# An antibody against a helix and acidic strand of a HicB antitoxin

The surface this antibody Fv covers is mostly one helix face, where a leucine and small alanines lie between acidic residues at one end and glutamines at the other, along with the acidic edge of a neighbouring strand. It belongs to the type II toxin-antitoxin system HicB family antitoxin of Conchiformibius steedae.

Target sequence: MDTELNIMMHHPADYTISIKREVIEGELVFVARVAELPDLEDYGSDYREAYELICETIELSQAAFIQQDNIFPMPQKYTQAKPQAAQLDYALT

Starting design: VH: EVQLQQSGTVLARPGASVKMSCEASGYSFNFYGFHWVKQRPGQGLEWIGAIIPQSGVTSYIQKFKGKAKLTAVTSTTSVYMELSSLTNEDSAVYYCTLLDSEDVFEYWGQGTLVTVSA VL: EIVLTQSPVTLSVTPGDSVSLSCRASRDVSDKFHWFQQTSHESPRLLIKYASELSSGIPSRFSGSGSGTDFTLSINSVETEDFGMYFCQQHINFRATFGGGTKLEIK

Here is the predicted structure of the unmutated complex.
Amino acid sequence: MDTELNIMMHHPADYTISIKREVIEGELVFVARVAELPDLEDYGSDYREAYELICETIELSQAAFIQQDNIFPMPQKYTQAKPQAAQLDYALT
Amino acid sequence: EVQLQQSGTVLARPGASVKMSCEASGYSFNFYGFHWVKQRPGQGLEWIGAIIPQSGVTSYIQKFKGKAKLTAVTSTTSVYMELSSLTNEDSAVYYCTLLDSEDVFEYWGQGTLVTVSA
Amino acid sequence: EIVLTQSPVTLSVTPGDSVSLSCRASRDVSDKFHWFQQTSHESPRLLIKYASELSSGIPSRFSGSGSGTDFTLSINSVETEDFGMYFCQQHINFRATFGGGTKLEIK
């Protein structure tokens, strides 16, 4: 396929991935989430599986977006740090 | 409207490989990923994997890694699935399907029957 | 892995009966949950998308409800064309899981 499409793709490891150990209905599960892509999550039986699955999901999702000429969210580490007025929002309530 | 046309029935012996095709047609400029689903006789549906044809990026459920291989023709809306090292467990109907713009499997091929026997 | 458990496995009814089919997900799937019908040896047909939205061309006697982990497909006044298999499906992250199916058969 066209190699120009690779310019817009980022390695899955560049995204901010969190994995939480949870007990759901008595079963231990590892839930992987991506800060830049809040709708994505995967479930593994351990940390390694959860990480591998979410990385595959990022890769597949990114490829699908590029194929449709859609802009895929970039990793946060490539954006400017944004000032956060966290206490302001809290105080206004 | 999108239509999916799959290749015909395959009769194969154990240990052989089979390659089947799925071609999308219809008025759709937004090309979606192709997904493959297995259904053994009298059994449910089992997701195999997906391919994004433009990039060739694939994902498979663990059970089918090494069993199924998805490829795409770079200039078309056609994809192929190859099943290797066939056993009786591979005898099934194999469907291709697409995710539409609402991320649902609205369009299905007619299925390809694979029969593995000595 | 998300497991979908359908019940009952088989449901025998007379045309005109109203029925409900259940599907339980092992994890919260929100509304990314769909129902399919498969009659005879045909390809699956999308009935309900996003738990409760009727797919195009599907009769209004079909309805879906639920969210999270517990989902129900209802058929109000079963017709002879409705007999067949019903599958639930979740789709998070391009990877799908299907339930084992419920067979709706004539009594």

All structures and changes in binding here come from computation, not measurement. Residues labelled heavy or light are the antibody's, numbered sequentially along each chain.

## Light CDR3 and the acidic patch

The first step combines heavy N30S, light I92R and light R95N. Heavy Asn30 only grazes target Gln68, as light Ile92 does target Glu41, while light Arg95 forms a salt bridge with target Asp42 and a hydrogen bond to Thr57. The variant scores far below the start, and no reliable complex emerges. Asparagine is short and neutral, so losing the salt bridge is a plausible cause, though the swaps cannot be separated.

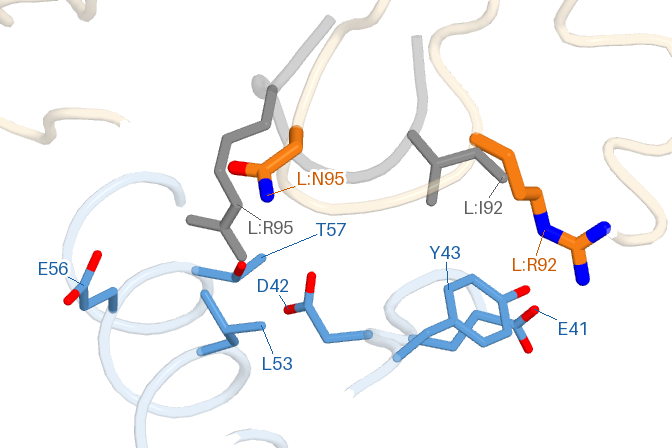
Light R95N and I92R on the earlier design's pose, with old side chains gray, new ones orange, and target residues including Glu41, Asp42 and Thr57 blue. In every panel, a dashed line is a polar contact in that particular model; the text follows the consensus of the predictions, so the two can differ.

Next, light R95W replaces the same arginine, and heavy S59P removes a serine that hydrogen-bonds to target Glu56. Computed binding drops sharply, and the pose is uncertain. Neither new side chain seems able to reproduce the polar contacts with this acidic patch.

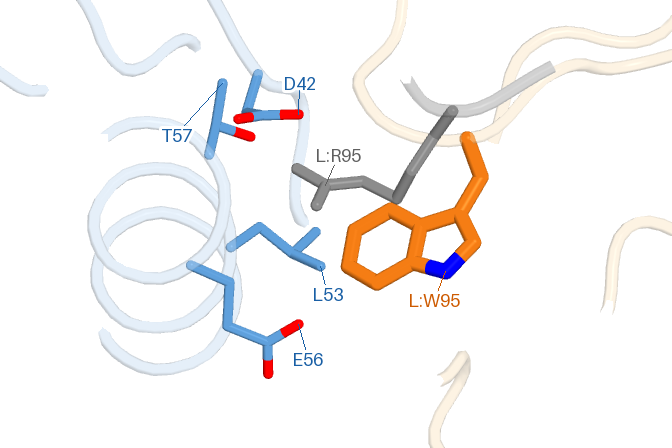
Light R95W, overlaid on the earlier pose beside target Asp42, Glu56 and Thr57.

## The middle of the helix

Heavy I52F changes a residue lying against target Leu60, Ala63, Ala64 and Gln67. It scores above the start and becomes the best design so far. The ring keeps the leucine and alanine contacts but not Gln67, and heavy Ser55 now meets target Ile66. Heavy Phe31 loses its backbone hydrogen bond to target Gln67, and heavy Val57 leaves target Leu60. Alanines leave a shallow nonpolar surface on a helix, which a broad ring probably covers better.

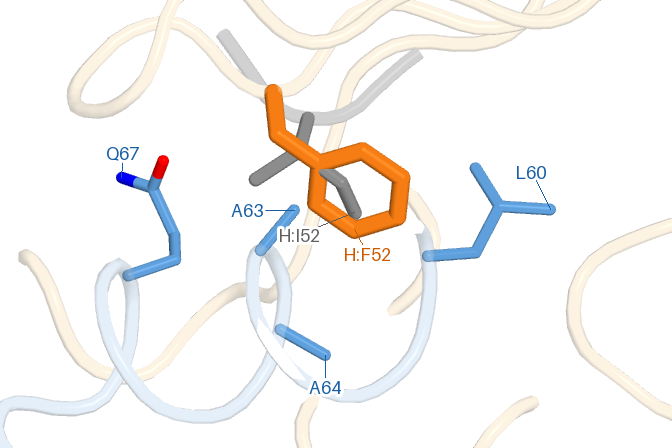
Heavy I52F with target Leu60, Ala63, Ala64 and Gln67.

Heavy F52A cuts that ring over the leucine and alanines back to a methyl group. Computed binding goes far down, with no dependable pose. Alanine is presumably too small to cover the patch.

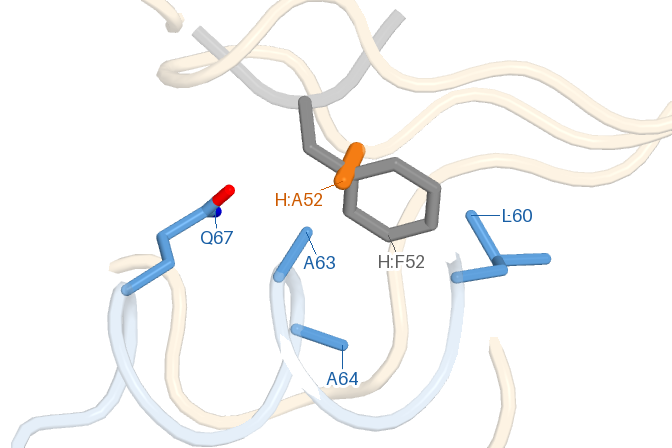
Heavy F52A with target Leu60, Ala63 and Ala64.

Light F94K alters another ring on this face, one resting on target Leu60, Ser61 and Ala64. The result is far below the best design so far. Lysine retains only target Leu60, which light Arg95 now also touches. Hydrogen bonds from heavy Asn30 to target Gln68 and light Asn93 to target Glu41 disappear, as does heavy Ser55's contact with target Ile66. A flexible, charged chain likely seats poorly on this largely nonpolar spot.

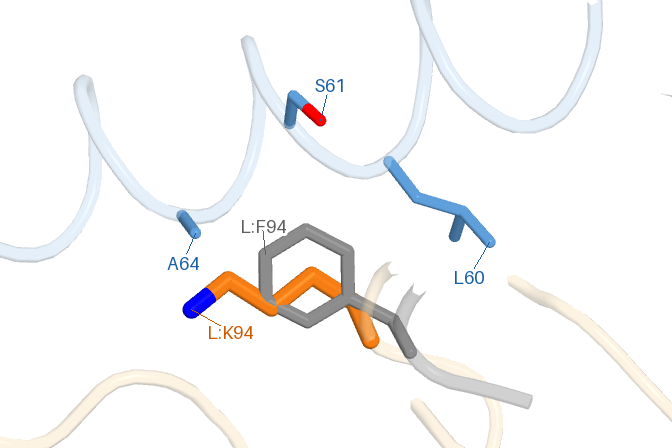
Light F94K beside target Leu60, Ser61 and Ala64.

Light F94L replaces the same ring alongside heavy F29P and S59R. Heavy Phe29 brushes target Gln67 and Gln68, and heavy Ser59 bonds to target Glu56 while touching Leu60. Computed binding falls steeply. Light Leu94 misses target Ala64, heavy Arg59 trades target Glu56 for a salt bridge with Glu59, and heavy Pro29 makes no lasting contact. Light Asn93 again loses target Glu41. Reduced helix coverage may contribute, but so may either heavy swap.

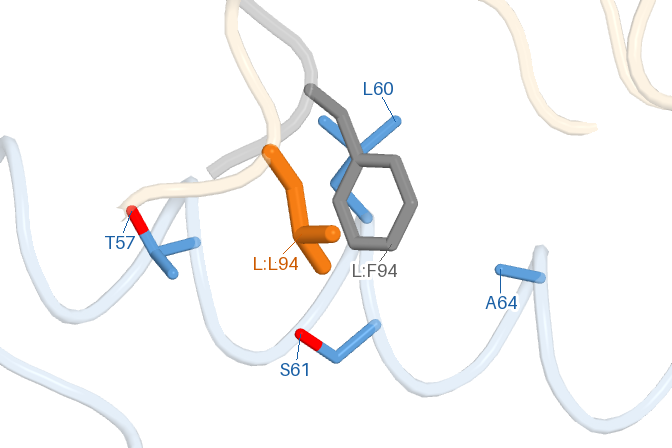
Light F94L with target Thr57, Leu60, Ser61 and Ala64.

Light F94E puts a carboxylate where the ring meets target Leu60, Ser61 and Ala64. It scores far lower and cannot be placed with confidence. It probably both sacrifices packing and brings negative charge to an already acidic surface.

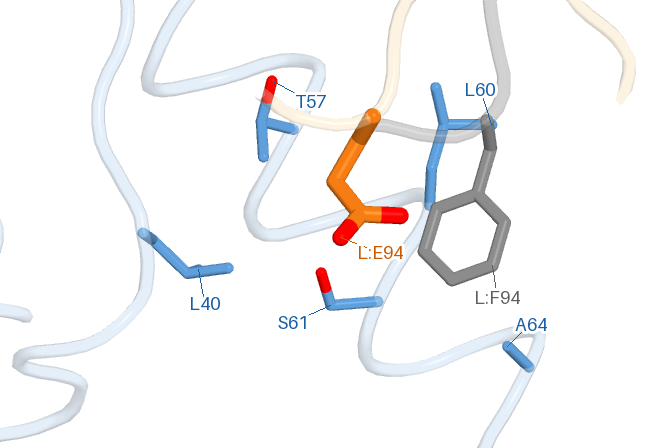
Light F94E on the earlier pose, near target Leu60, Ser61 and Ala64.

Heavy F52L and Q54H change the ring over target Leu60, Ala63 and Ala64, and a glutamine that touches target Ile66 and Gln67, with a backbone hydrogen bond to the latter. Computed binding goes down. Heavy Leu52 no longer reaches target Leu60, though heavy Val57 does. Heavy His54 merely rests against target Gln67, and heavy Ser55 loses target Ile66. The smaller residue at heavy 52 may cover the helix less well, but the histidine could share the cost.

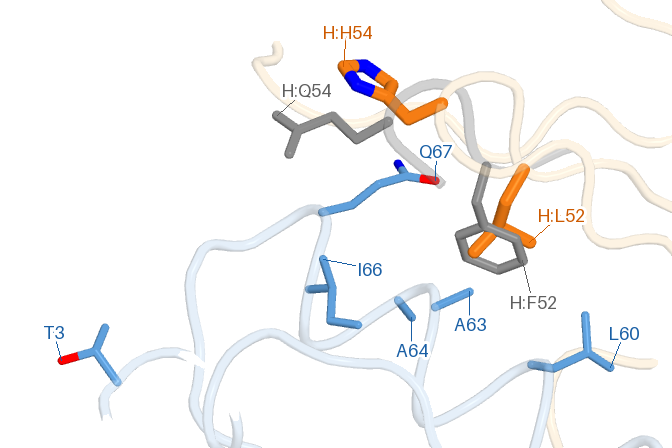
Heavy F52L and Q54H along target Leu60, Ala63, Ala64, Ile66 and Gln67.

## The rim of the site

Heavy F31L, heavy S55D and light R27T come together. Heavy Phe31 skims target Gln67 and Gln68, heavy Ser55 touches target Ile66, and light Arg27 lies against target Tyr43 and bonds to its backbone. The combination scores far below the best design so far and yields no convincing complex. A charge beside the isoleucine or the loss of arginine's reach could be responsible.

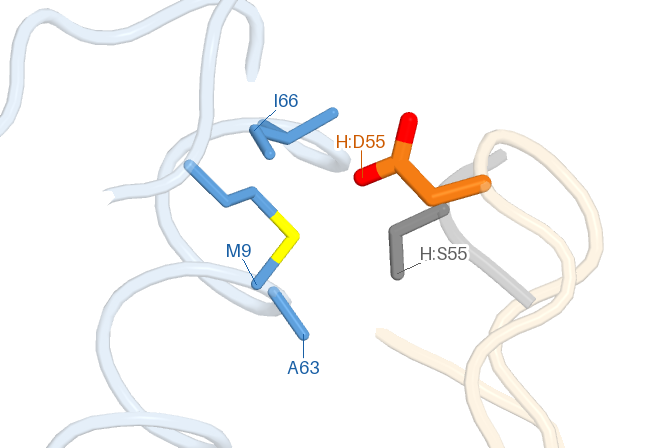
Heavy S55D, overlaid on the earlier pose with target Met9, Ala63 and Ile66.

The next step pairs heavy Y32L with heavy E106D. The tyrosine contacts target Ala64 and Gln68, whereas the glutamate has no stable partner on the target. Computed binding goes up, and both swaps are carried forward. Heavy Leu32 touches only target Gln68, heavy Asp106 stays out of steady contact, and heavy Asn30 loses its backbone hydrogen bond to target Gln68. These contacts do not explain the gain.

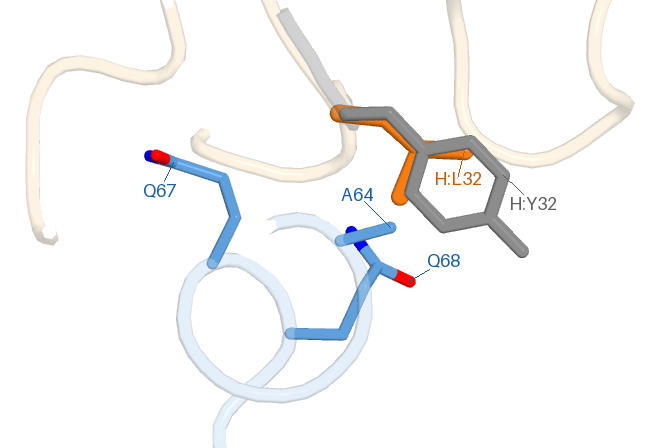
Heavy Y32L near target Ala64, Gln67 and Gln68.

Heavy F31N and V57H replace a phenylalanine whose backbone bonds to target Gln68 and a valine nestled against target Met9, Glu59 and Ala63. This pair scores far lower, leaving the pose unresolved. Histidine may be too large or polar for the valine's place, although its effect is not isolated.

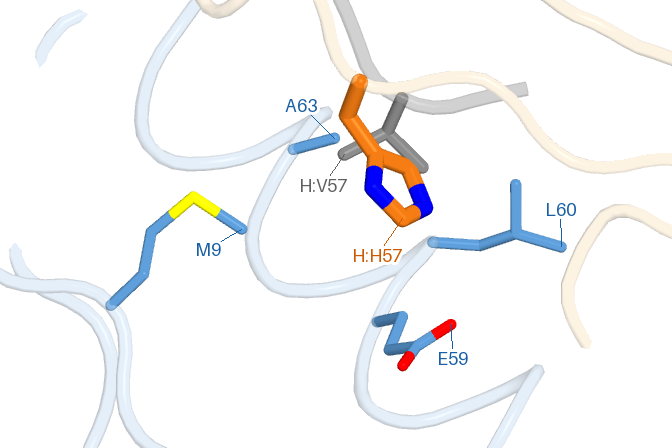
Heavy V57H among target Met9, Glu59, Leu60 and Ala63.

Light D31N neutralizes an aspartate with no persistent target contact. Computed binding is essentially unchanged, and the swap is not kept. The asparagine makes no steady contact either, which fits the result.

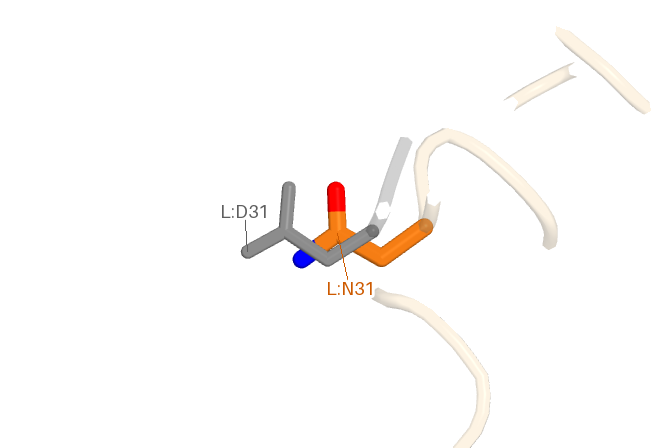
Light D31N, with no target residue near enough to draw.

## Heavy CDR2 and the polar contacts

Heavy V57Y is paired with light R95M. The valine sits against target Met9, Glu59 and Ala63, and the arginine by now bridges target Asp42 and Glu56 while bonding to Thr57. Computed binding goes down heavily, without a trustworthy pose. Methionine offers length but no charge, and tyrosine may crowd the valine's site.

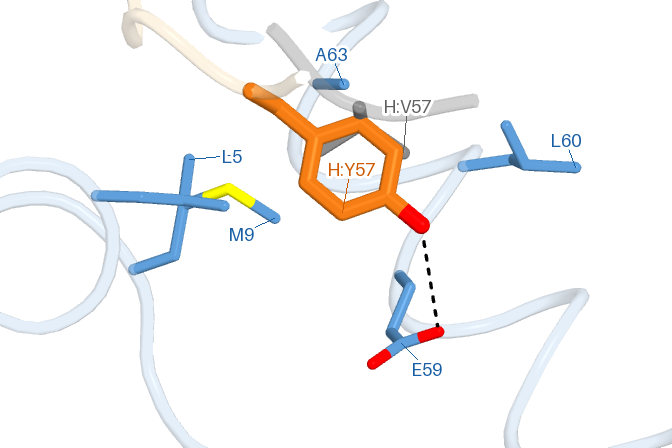
Heavy V57Y with target Leu5, Met9, Glu59 and Ala63.

Light R95Y replaces that bridging arginine while heavy Q54M replaces a glutamine hydrogen-bonded to target Ile66 and Gln67. The variant lands far below the best design so far, with no clear binding mode. The missing positive charge is again a likely, though unproven, cause.

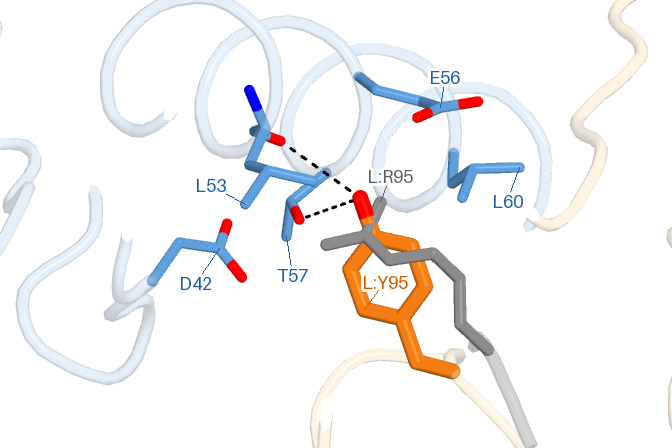
Light R95Y facing target Asp42, Glu56 and Thr57.

Heavy S59F and light N93V both remove hydrogen-bonding side chains. The serine engages target Glu56 and Leu60; the asparagine bonds to target Asp42 and the Glu41 backbone and touches Thr57. Computed binding plunges, and no reliable pose remains. Nonpolar replacements would likely leave those polar groups without partners.

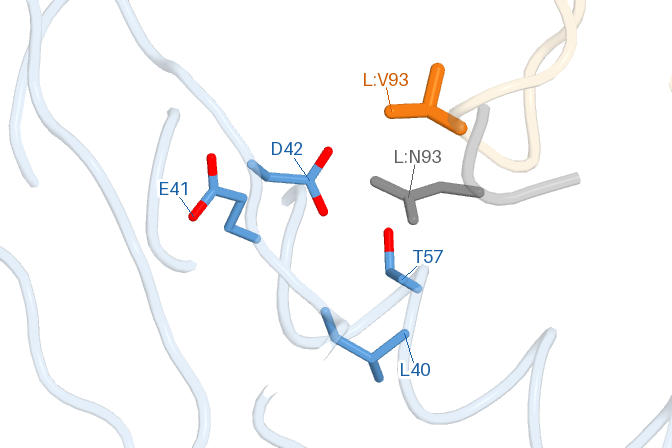
Light N93V on the earlier pose, beside target Glu41, Asp42 and Thr57.

Another step joins heavy P53E, heavy S55Y and light R95K. The proline scarcely reaches target Gln67, the serine touches target Ala63 and Ile66, and the arginine holds target Asp42, Glu56 and Thr57. The design scores far lower. Yet light Lys95 keeps the arginine's partners and heavy Tyr55 adds target Leu5 and Gln67, while heavy Glu53 has no steady contact. Salt bridges even appear from heavy Lys65 to target Glu56 and light Arg27 to target Glu41. However, heavy Gln54 loses its bond to target Gln67, heavy Val57 leaves target Met9, and light Asn93 releases target Asp42. The fit may have shifted, but the contacts do not single out a cause.

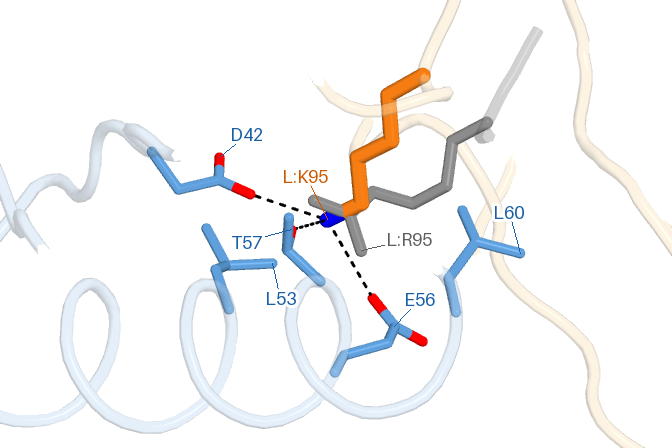
Light R95K with target Asp42, Glu56 and Thr57.

Heavy S59P now comes alone, at the serine that bonds to target Glu56 and touches Leu60. Computed binding goes far down. Proline keeps the leucine contact but lacks the hydrogen bond, suggesting that the hydroxyl matters, although proline could also strain the backbone.

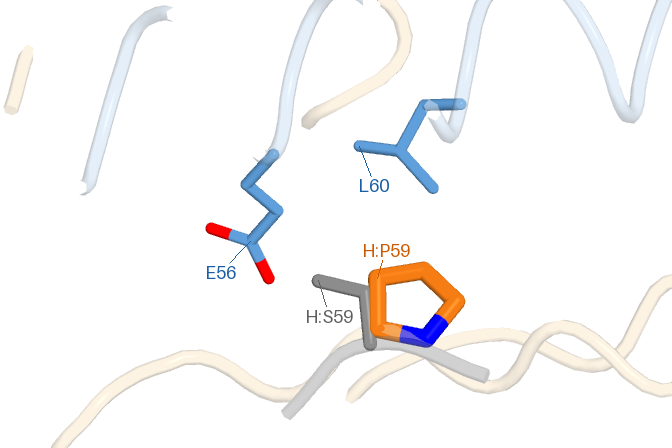
Heavy S59P beside target Glu56 and Leu60.

Heavy Q54L arrives with heavy V104T and light D31N. Heavy Gln54 lies against target Ile66, bonds to its backbone, and uses its own backbone to bond to target Gln67; the other old residues have no consistent target contact. The variant scores above the best design so far, and all three swaps stay. Heavy Leu54 gives up target Ile66 but keeps the backbone bond and lies against Gln67, while heavy Thr104 and light Asn31 remain without steady contacts. Light D31N made little difference alone, so the heavy swaps are likelier contributors, but neither is isolated.

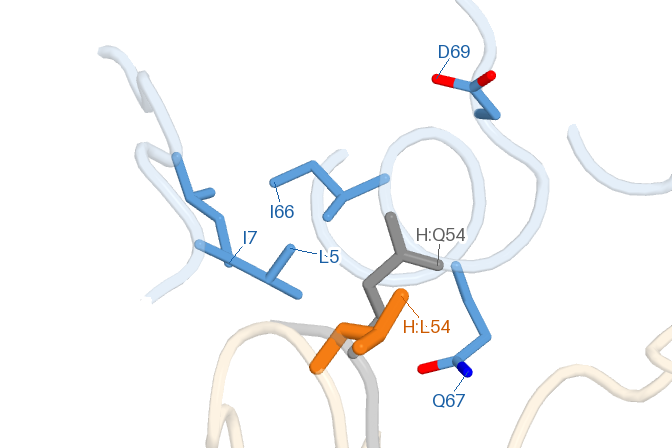
Heavy Q54L near target Leu5, Ile7, Ile66 and Gln67.

## The whole interface

The overall best carries heavy Y32L, I52F, Q54L, V104T and E106D, plus light D31N. It scores far above the start, with a confidently predicted interface.

Final design: VH: EVQLQQSGTVLARPGASVKMSCEASGYSFNFLGFHWVKQRPGQGLEWIGAIFPLSGVTSYIQKFKGKAKLTAVTSTTSVYMELSSLTNEDSAVYYCTLLDSEDTFDYWGQGTLVTVSA VL: EIVLTQSPVTLSVTPGDSVSLSCRASRDVSNKFHWFQQTSHESPRLLIKYASELSSGIPSRFSGSGSGTDFTLSINSVETEDFGMYFCQQHINFRATFGGGTKLEIK

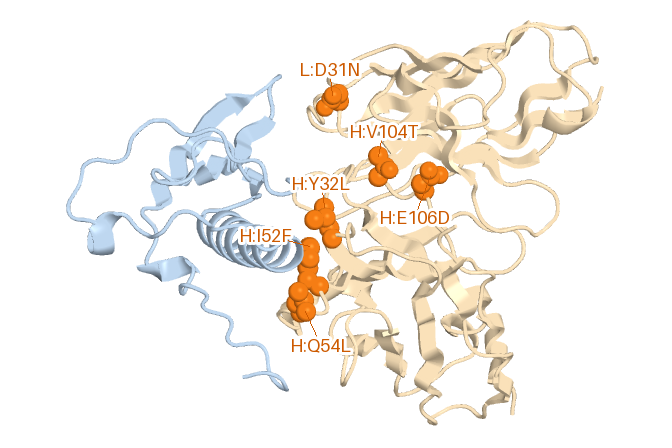
The final complex, with the target pale blue, the antibody pale orange, and side chains that differ from the start as orange spheres.

The predictions favor aromatic cover for the helix around target Leu60 and Ala64, supplied by heavy Phe52 and light Phe94. At the acidic patch they favor light Arg95 against target Asp42, Glu56 and Thr57, supported by the small hydrogen-bonding side chains of light Asn93 and heavy Ser59. The case for light 93 and 95 rests on combined swaps, as does the apparent preference for compact heavy Ser55 and Val57. Near target Gln67 and Gln68, the favored design uses backbone hydrogen bonds and accommodates leucines at heavy 32 and 54.

For predicted binding, avoid shrinking heavy 52, charging light 94 or putting proline at heavy 59. Be wary of replacing light Arg95 or Asn93, and of adding bulk or charge at heavy 55 and 57.